Mutational review of a minibinder against a PIN domain nuclease

The target, a PIN domain nuclease from Gammaproteobacteria: MKLFLIDTHILLWWLCESPRLRPEIKNLIANPYNEIYVSSVSLWEASIKRALGRLEFDQEEILIAIEYGRFRELPITVQHGLVAGNLPRHHDDPFDRMLIAQAQVEGLSIIT

The starting binder, 77 residues long: MTELEFLKQLLERLESKATVEEIVAFFKKNMSPDDPMYDDLFEMLEIALKYRNDPKKREIRIRRIRLEVTILEDELQ

Computed backbone of the complex, before any changes:
């Protein structure tokens, strides 16, 4: 049993069945013995970009993927927020900082 | 031609009245067989052409290509 957290770009490449999604990552996601988490922060980031016209995706496809157990939803907790705020400053994207914090707190391996 | 420009032009043709033969010719003229993504991109095209006359499946295939275009555009920012 391996526990993974996919980032926003991996989720989006998966949604469009992109050739850019590396075969080993495709296999990790397809393996039923792996638990693949998708953070609410990735949905938030993608939805902001969709509202701004920078991304075009079907939100229902993501909901279906969670409902049928392809991805497990990972909500943001208070602990995630505190850890993210204390990460070293590197002028990183706040969405990436949250994913890093969630992976550390929950013991997940980030796929990126 | 960049991959982004190639995909945009491919998408335009898939949304137009261009024939299957014209679209395949465009692909082969503008994509090198030596490109490591050639086979995967051609398979993507074949699936989109297979469902060209099925409105629901056609829309799904076009939307997925458009998502890929927007991901690549967003990466340039």
């Amino acid at each position: 049993m391996k526990l993974f957290l996919i980032d926003t770009h991996i989720l989006l490449w998966w949604l469009c069945e992109s050739p850019r999604l590396r075969p080993e990552i495709k296999n990790l996601i397809a393996n039923p013995y792996n638990e693949i988490y998708v953070s609410s922060v990735s949905l938030w980031e993608a939805s902001i970009k969709r509202a701004l016209g920078r991304l075009e995706f079907d939100q229902e496809e993501i909901l279906i993927a969670i409902e049928y157990g392809r991805f497990r939803e990972l909500p943001i907790t208070v602990q995630h927020g505190l850890v993210a705020g204390n990460l070293p400053r590197h002028h990183d994207d706040p969405f990436d900082r949250m994913l890093i914090a969630q992976a550390q707190v929950e013991g997940l391996s980030i796929i990126t | 031609m960049t991959e982004l420009e190639f995909l945009k032009q491919l998408l335009e043709r898939l949304e137009s009245k261009a024939t299957v033969e014209e679209i395949v010719a465009f692909f082969k003229k503008n994509m090198s067989p030596d490109d490591p993504m050639y086979d995967d991109l051609f398979e993507m095209l074949e699936i989109a052409l297979k469902y060209r006359n099925d409105p629901k499946k056609r829309e799904i295939r076009i939307r997925r290509i458009r998502l890929e275009v927007t991901i690549l555009e967003d990466e340039l920012q």

The site on the target comprised a largely hydrophobic patch (Leu12, Trp13, Leu15, Cys16, Leu55, Phe57) and the charged residues around it (Glu17, Arg20, Lys49, Arg54, Glu56, Asp58, Glu61). The binder laid its fourth helix across this surface, while its third helix rested on the target's Pro19 and its first reached the target's Arg20. All structures and outcomes described here were computed, and none was measured.

The E59K+R63K mutant had about the same predicted affinity as the starting design. The binder's Lys63 kept the salt bridge that arginine had made with the target's Asp58, suggesting that either positive side chain could serve. Position 59 had no lasting contact with either charge. The starting design remained the current lead.

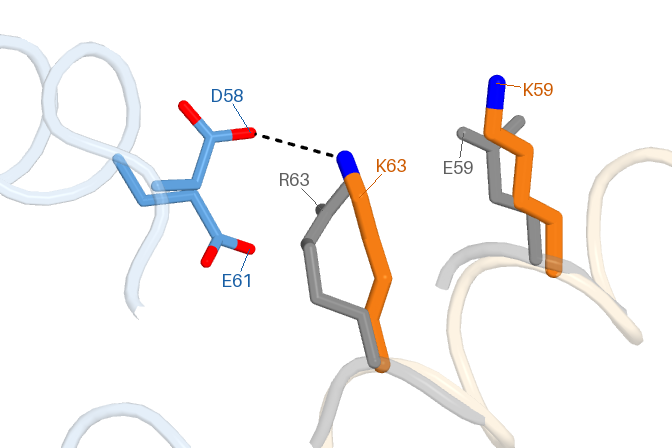
E59K+R63K near the target's Asp58 and Glu61, with old side chains in gray, new ones in orange and target residues in blue. These views use one predicted model apiece and draw its polar contacts as dashes; the text counts only contacts that most of the models share.

With R61S+E75L, predicted affinity was much lower, and the mutant could not be placed reliably on the target. The binder's Arg61 had paired with the target's Glu17, a bridge that a short, neutral serine cannot make, while its Glu75 had only grazed the target's Trp13. Either mutation could have been responsible, and neither was kept.

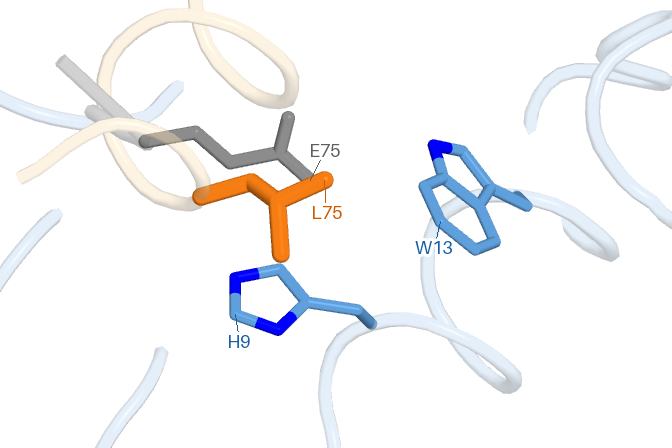
E75L beside the target's His9 and Trp13.

R63M+E75M also gave much lower predicted affinity and no trustworthy complex. Methionine at binder position 63 removed the charge that had paired with the target's Asp58. This mutant and the previous one both made position 75 hydrophobic, but both also gave up an arginine salt bridge, so the cause stayed ambiguous.

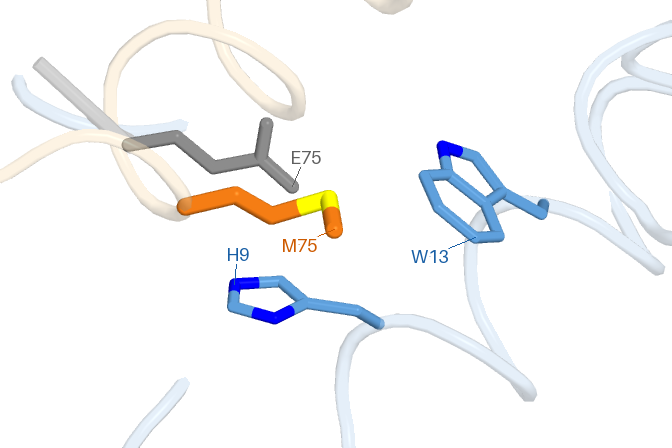
E75M with the target's His9 and Trp13.

Predicted affinity was much higher for R64K+T70S, which became the current lead. Like the arginine before it, the binder's Lys64 lay against the target's Cys16 and Glu17 and formed a salt bridge with the latter. It lacked the bridge to the target's Glu61 in this model but added a hydrogen bond to the backbone of Leu15. The binder's Ser70 preserved threonine's contacts with the target's Leu55 and Glu56, including a backbone hydrogen bond, while its Arg66 largely let go of Glu56. The smaller side chains may have let the helix seat better, though their contributions were not separated.

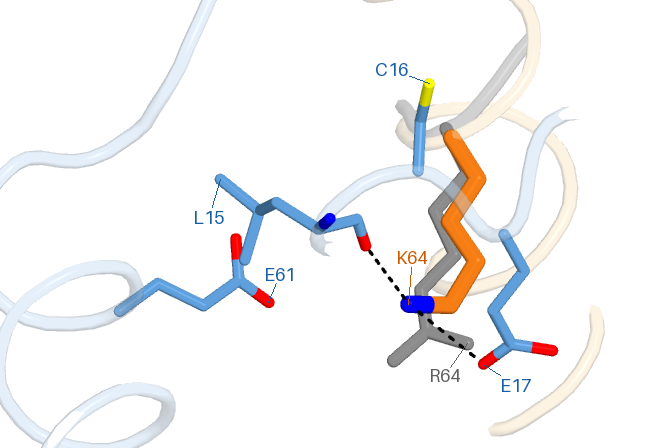
R64K among the target's Leu15, Cys16, Glu17 and Glu61.

E43Y+I71M had lower predicted affinity than the current lead and was dropped. The binder's Ile71 had touched the target's Leu12, Trp13 and Leu55; methionine reached His9 but left Leu55. Position 43 made no lasting contact before or after. Elsewhere, the binder's Met37 and Leu41 came off the target's Pro19 and its Leu72 off Arg20, while its Leu67 gained Leu12 and its Glu75 paired with Arg20. These mixed changes did not point to a single cause.

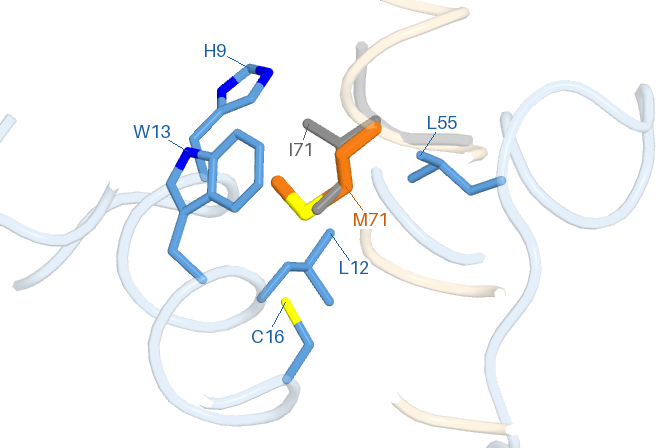
I71M with the target's His9, Leu12, Trp13, Cys16 and Leu55.

For R66Y+L67F, predicted affinity was much lower, with no dependable binding arrangement. The binder's Arg66 had only brushed the target's Glu56, but its Leu67 had nestled against Cys16 and Phe57. A rigid aromatic ring may have been too bulky there, although the tyrosine could also have interfered.

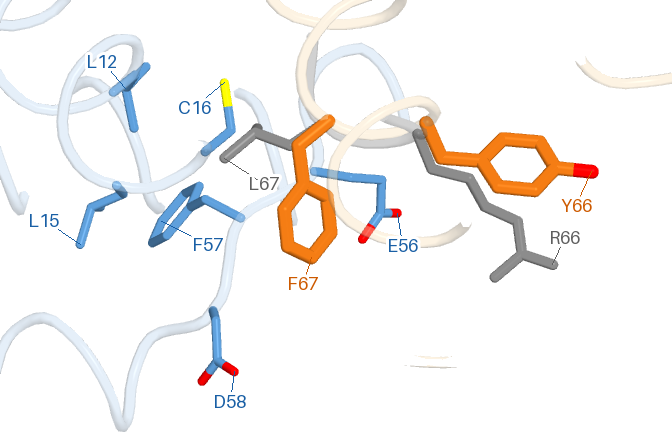
R66Y+L67F near the target's Leu15, Cys16, Glu56 and Phe57.

E3Y+D40T left predicted affinity essentially unchanged and was not adopted. The binder's Tyr3 lay against the target's Arg20 in place of the glutamate salt bridge, and its Thr40 touched Pro19 as aspartate had. The binder's Glu68 gained contact with the target's Cys16, while its Met37 and Leu41 left Pro19. Neither the position 3 charge nor those proline contacts appeared indispensable.

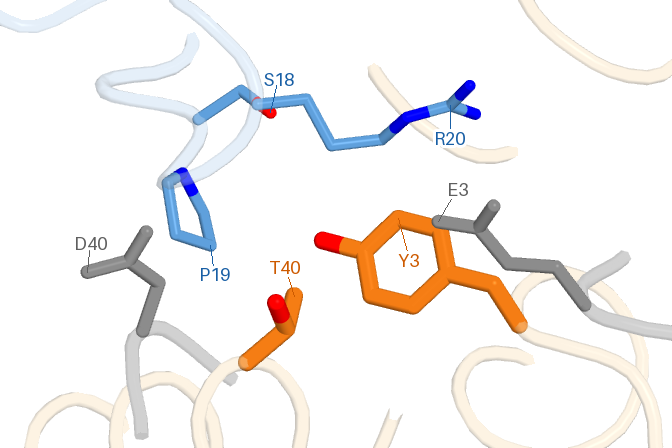
E3Y+D40T beside the target's Ser18, Pro19 and Arg20.

The E3P+L72P mutant showed much lower predicted affinity, and its position on the target was uncertain. The binder's Glu3 had paired with the target's Arg20, and its Leu72 had lain against Trp13 and Arg20. Proline lacks the backbone hydrogen that helical bonding needs, so Pro72 plausibly distorted the main binding helix; a proline near the start of the first helix would usually be easier to accommodate.

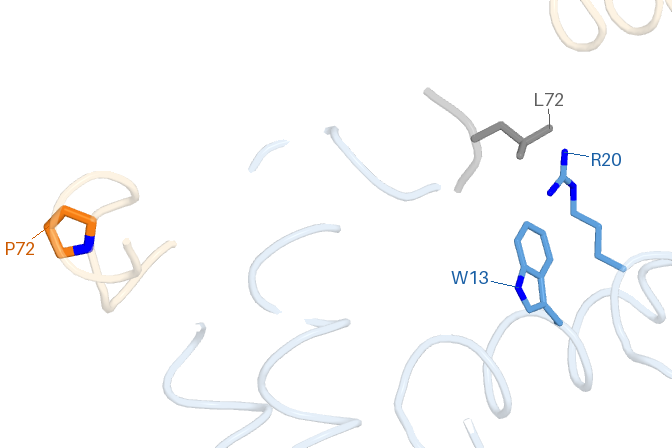
L72P, overlaid on the current lead's pose, with the target's Trp13 and Arg20.

Much lower predicted affinity also followed I71Y+D74V, again without a credible complex. Tyrosine put a large, polar-tipped ring where the binder's Ile71 had fitted among the target's Leu12, Trp13 and Leu55. Valine removed the charge of the binder's Asp74, which had formed a salt bridge with the target's Lys49 and touched Arg54. Crowding and lost charge pairing were both possible causes.

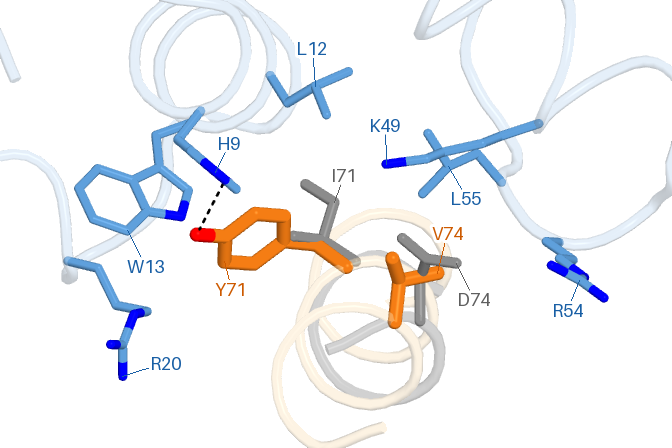
I71Y+D74V near the target's Leu12, Trp13, Lys49, Arg54 and Leu55.

E3L+I71M had much higher predicted affinity and took over as the current lead, retaining R64K+T70S. This time the binder's flexible Met71 reached the target's His9 while keeping Leu12, Trp13 and Leu55. The binder's Leu3 rested against the target's Arg20, which gained a new salt bridge partner in the binder's Glu75, and the binder's Glu68 added contact with the target's Cys16. Because I71M had also appeared in a mutant with lower predicted affinity, the gain could be credited only to the pair.

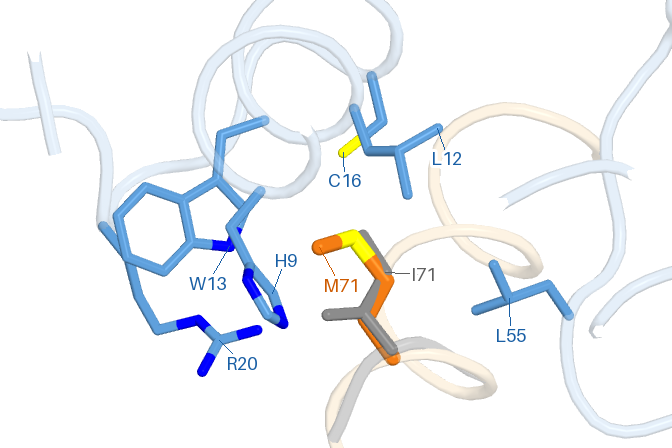
I71M with the target's His9, Leu12, Trp13 and Leu55.

Predicted affinity hardly moved with E43Y+I47V, and the current lead stood. Both positions lay in the binder's third helix and had made no lasting target contact. Tyr43 now just skimmed the target's Glu17 and Val47 stayed clear, consistent with both being peripheral.

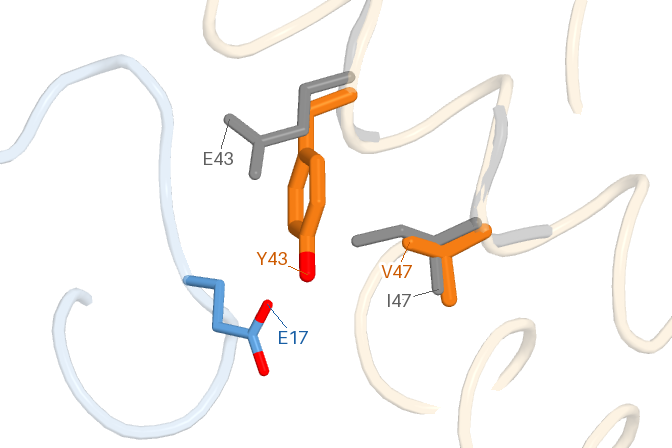
E43Y+I47V with the target's Glu17.

L3T+R63F came out lower in predicted affinity. The binder's shorter Thr3 no longer held contact with the target's Arg20, and its Phe63 offered nothing in place of the salt bridge to Asp58. On the target's Pro19, the binder's Met44 replaced Leu41. Both mutations removed an interaction, so both may have contributed.

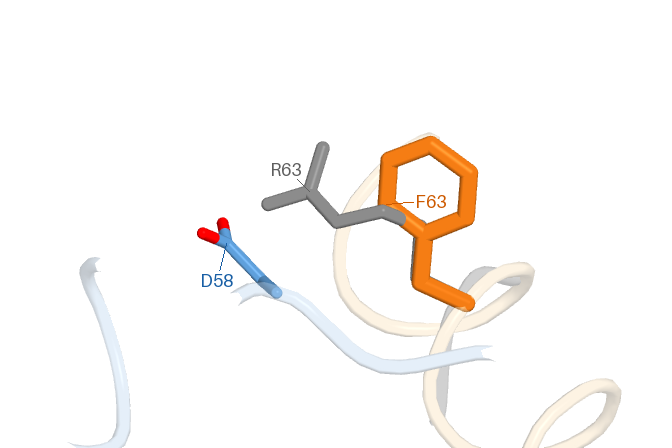
R63F beside the target's Asp58.

With K64I+E68I, predicted affinity was much lower and no convincing complex emerged. In the current lead, the binder's Lys64 bonded to the target's Leu15 backbone and paired with both Glu17 and Glu61. Its Glu68 made a hydrogen bond to the target's Ser18 and a salt bridge to Arg20. Isoleucine side chains can do none of this, which probably left those polar groups poorly satisfied.

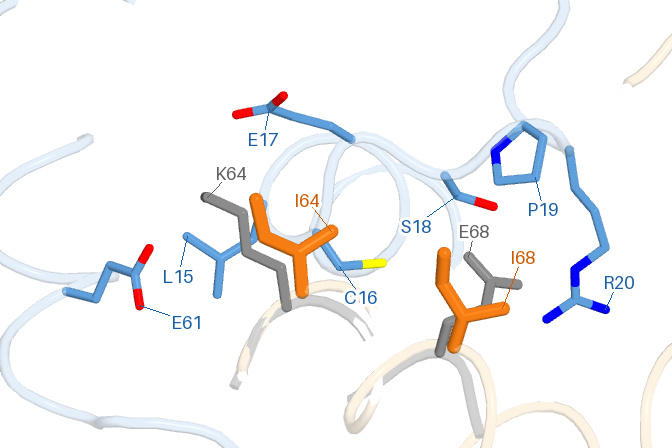
K64I+E68I, overlaid on the current lead's pose, near the target's Leu15, Glu17, Ser18, Arg20 and Glu61.

I47V+V69I made no appreciable difference to predicted affinity and was not carried forward. These conservative swaps affected binder positions that had no lasting contact with the target in either form.

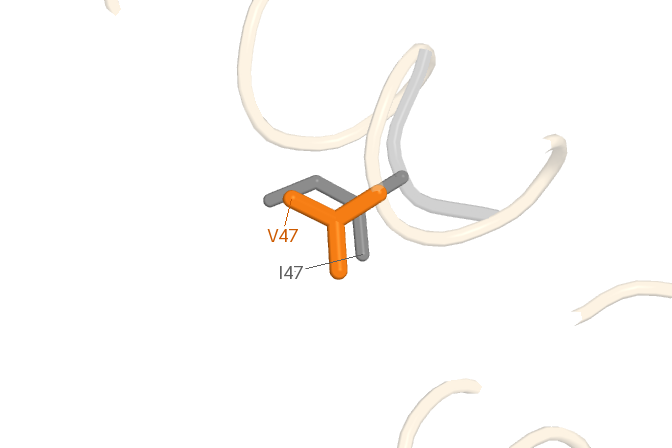
I47V, with no target residue near enough to be drawn.

The predicted affinity of M37I+R61Y was much lower. The binder's Ile37 still touched the target's Pro19, as methionine had, but its Tyr61 lost the salt bridge to Glu17 and made no lasting contact. The binder's Lys64 also lost its hydrogen bond to the target's Leu15 backbone. Both mutants lacking Arg61 fared badly, suggesting that it mattered, though it was never changed alone.

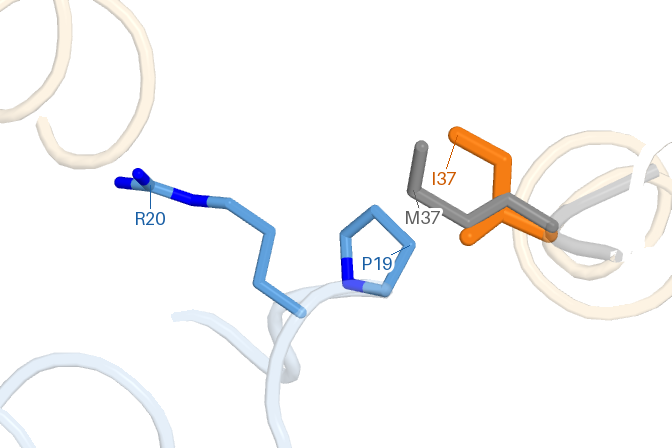
M37I beside the target's Pro19 and Arg20.

L67A+M71Y gave lower predicted affinity. Shrinking the binder's Leu67 gave up the target's Cys16 and Phe57, leaving only Glu56. The binder's Tyr71 kept the target's Leu12 and Leu55, exchanged His9 and Trp13 for Cys16, and bonded to the Glu56 backbone. The binder's Arg63 lost its bridge to the target's Asp58, and small gains around the edge evidently did not compensate. Tyrosine could thus be accommodated here, perhaps because alanine made room.

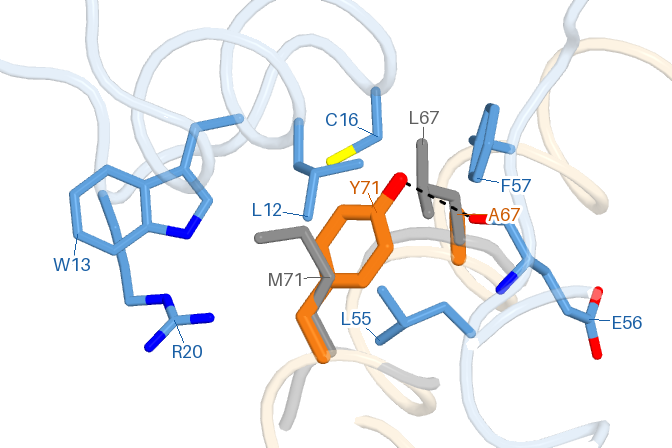
L67A+M71Y among the target's Leu12, Trp13, Cys16, Leu55, Glu56 and Phe57.

The best design overall was E3L+R64K+T70S+I71M, with a confidently modelled interface and much higher predicted affinity than the start: MTLLEFLKQLLERLESKATVEEIVAFFKKNMSPDDPMYDDLFEMLEIALKYRNDPKKREIRIRKIRLEVSMLEDELQ

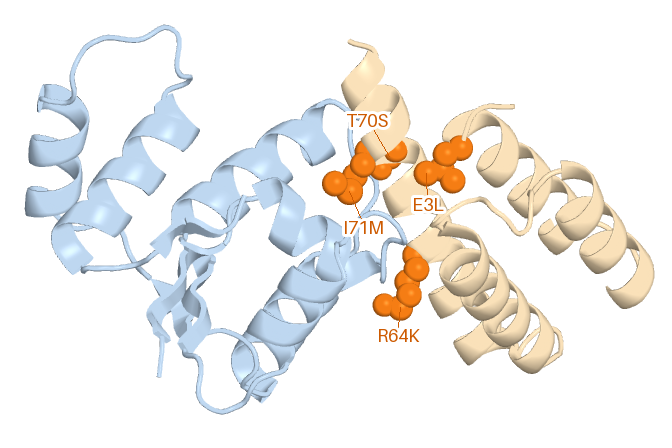
The whole final complex, with the target in pale blue, the binder in pale orange and the side chains that differ from the start as orange spheres.

The predictions, all drawn from paired mutations, favored an unbroken fourth helix with aliphatic side chains at its center: Leu67 against the target's Cys16 and Phe57, and Met71, combined with Leu3, against its His9, Leu12, Trp13 and Leu55. A small Ser70, introduced with Lys64, bonded to the target's Glu56 backbone. Around this center they favored complementary charges, with the binder's Arg61, Lys64 and a positive residue at 63 facing the target's Glu17, Glu61 and Asp58. On the other side, the binder's Glu68 and Glu75 faced the target's Arg20, and its Asp74 faced Lys49 and Arg54. Binder positions 43, 47, 59 and 69 offered little. The changes to avoid, on these predictions, were neutral replacements for those charged residues, aromatic rings at 67 or 71, alanine at 67, and proline within the binding helix.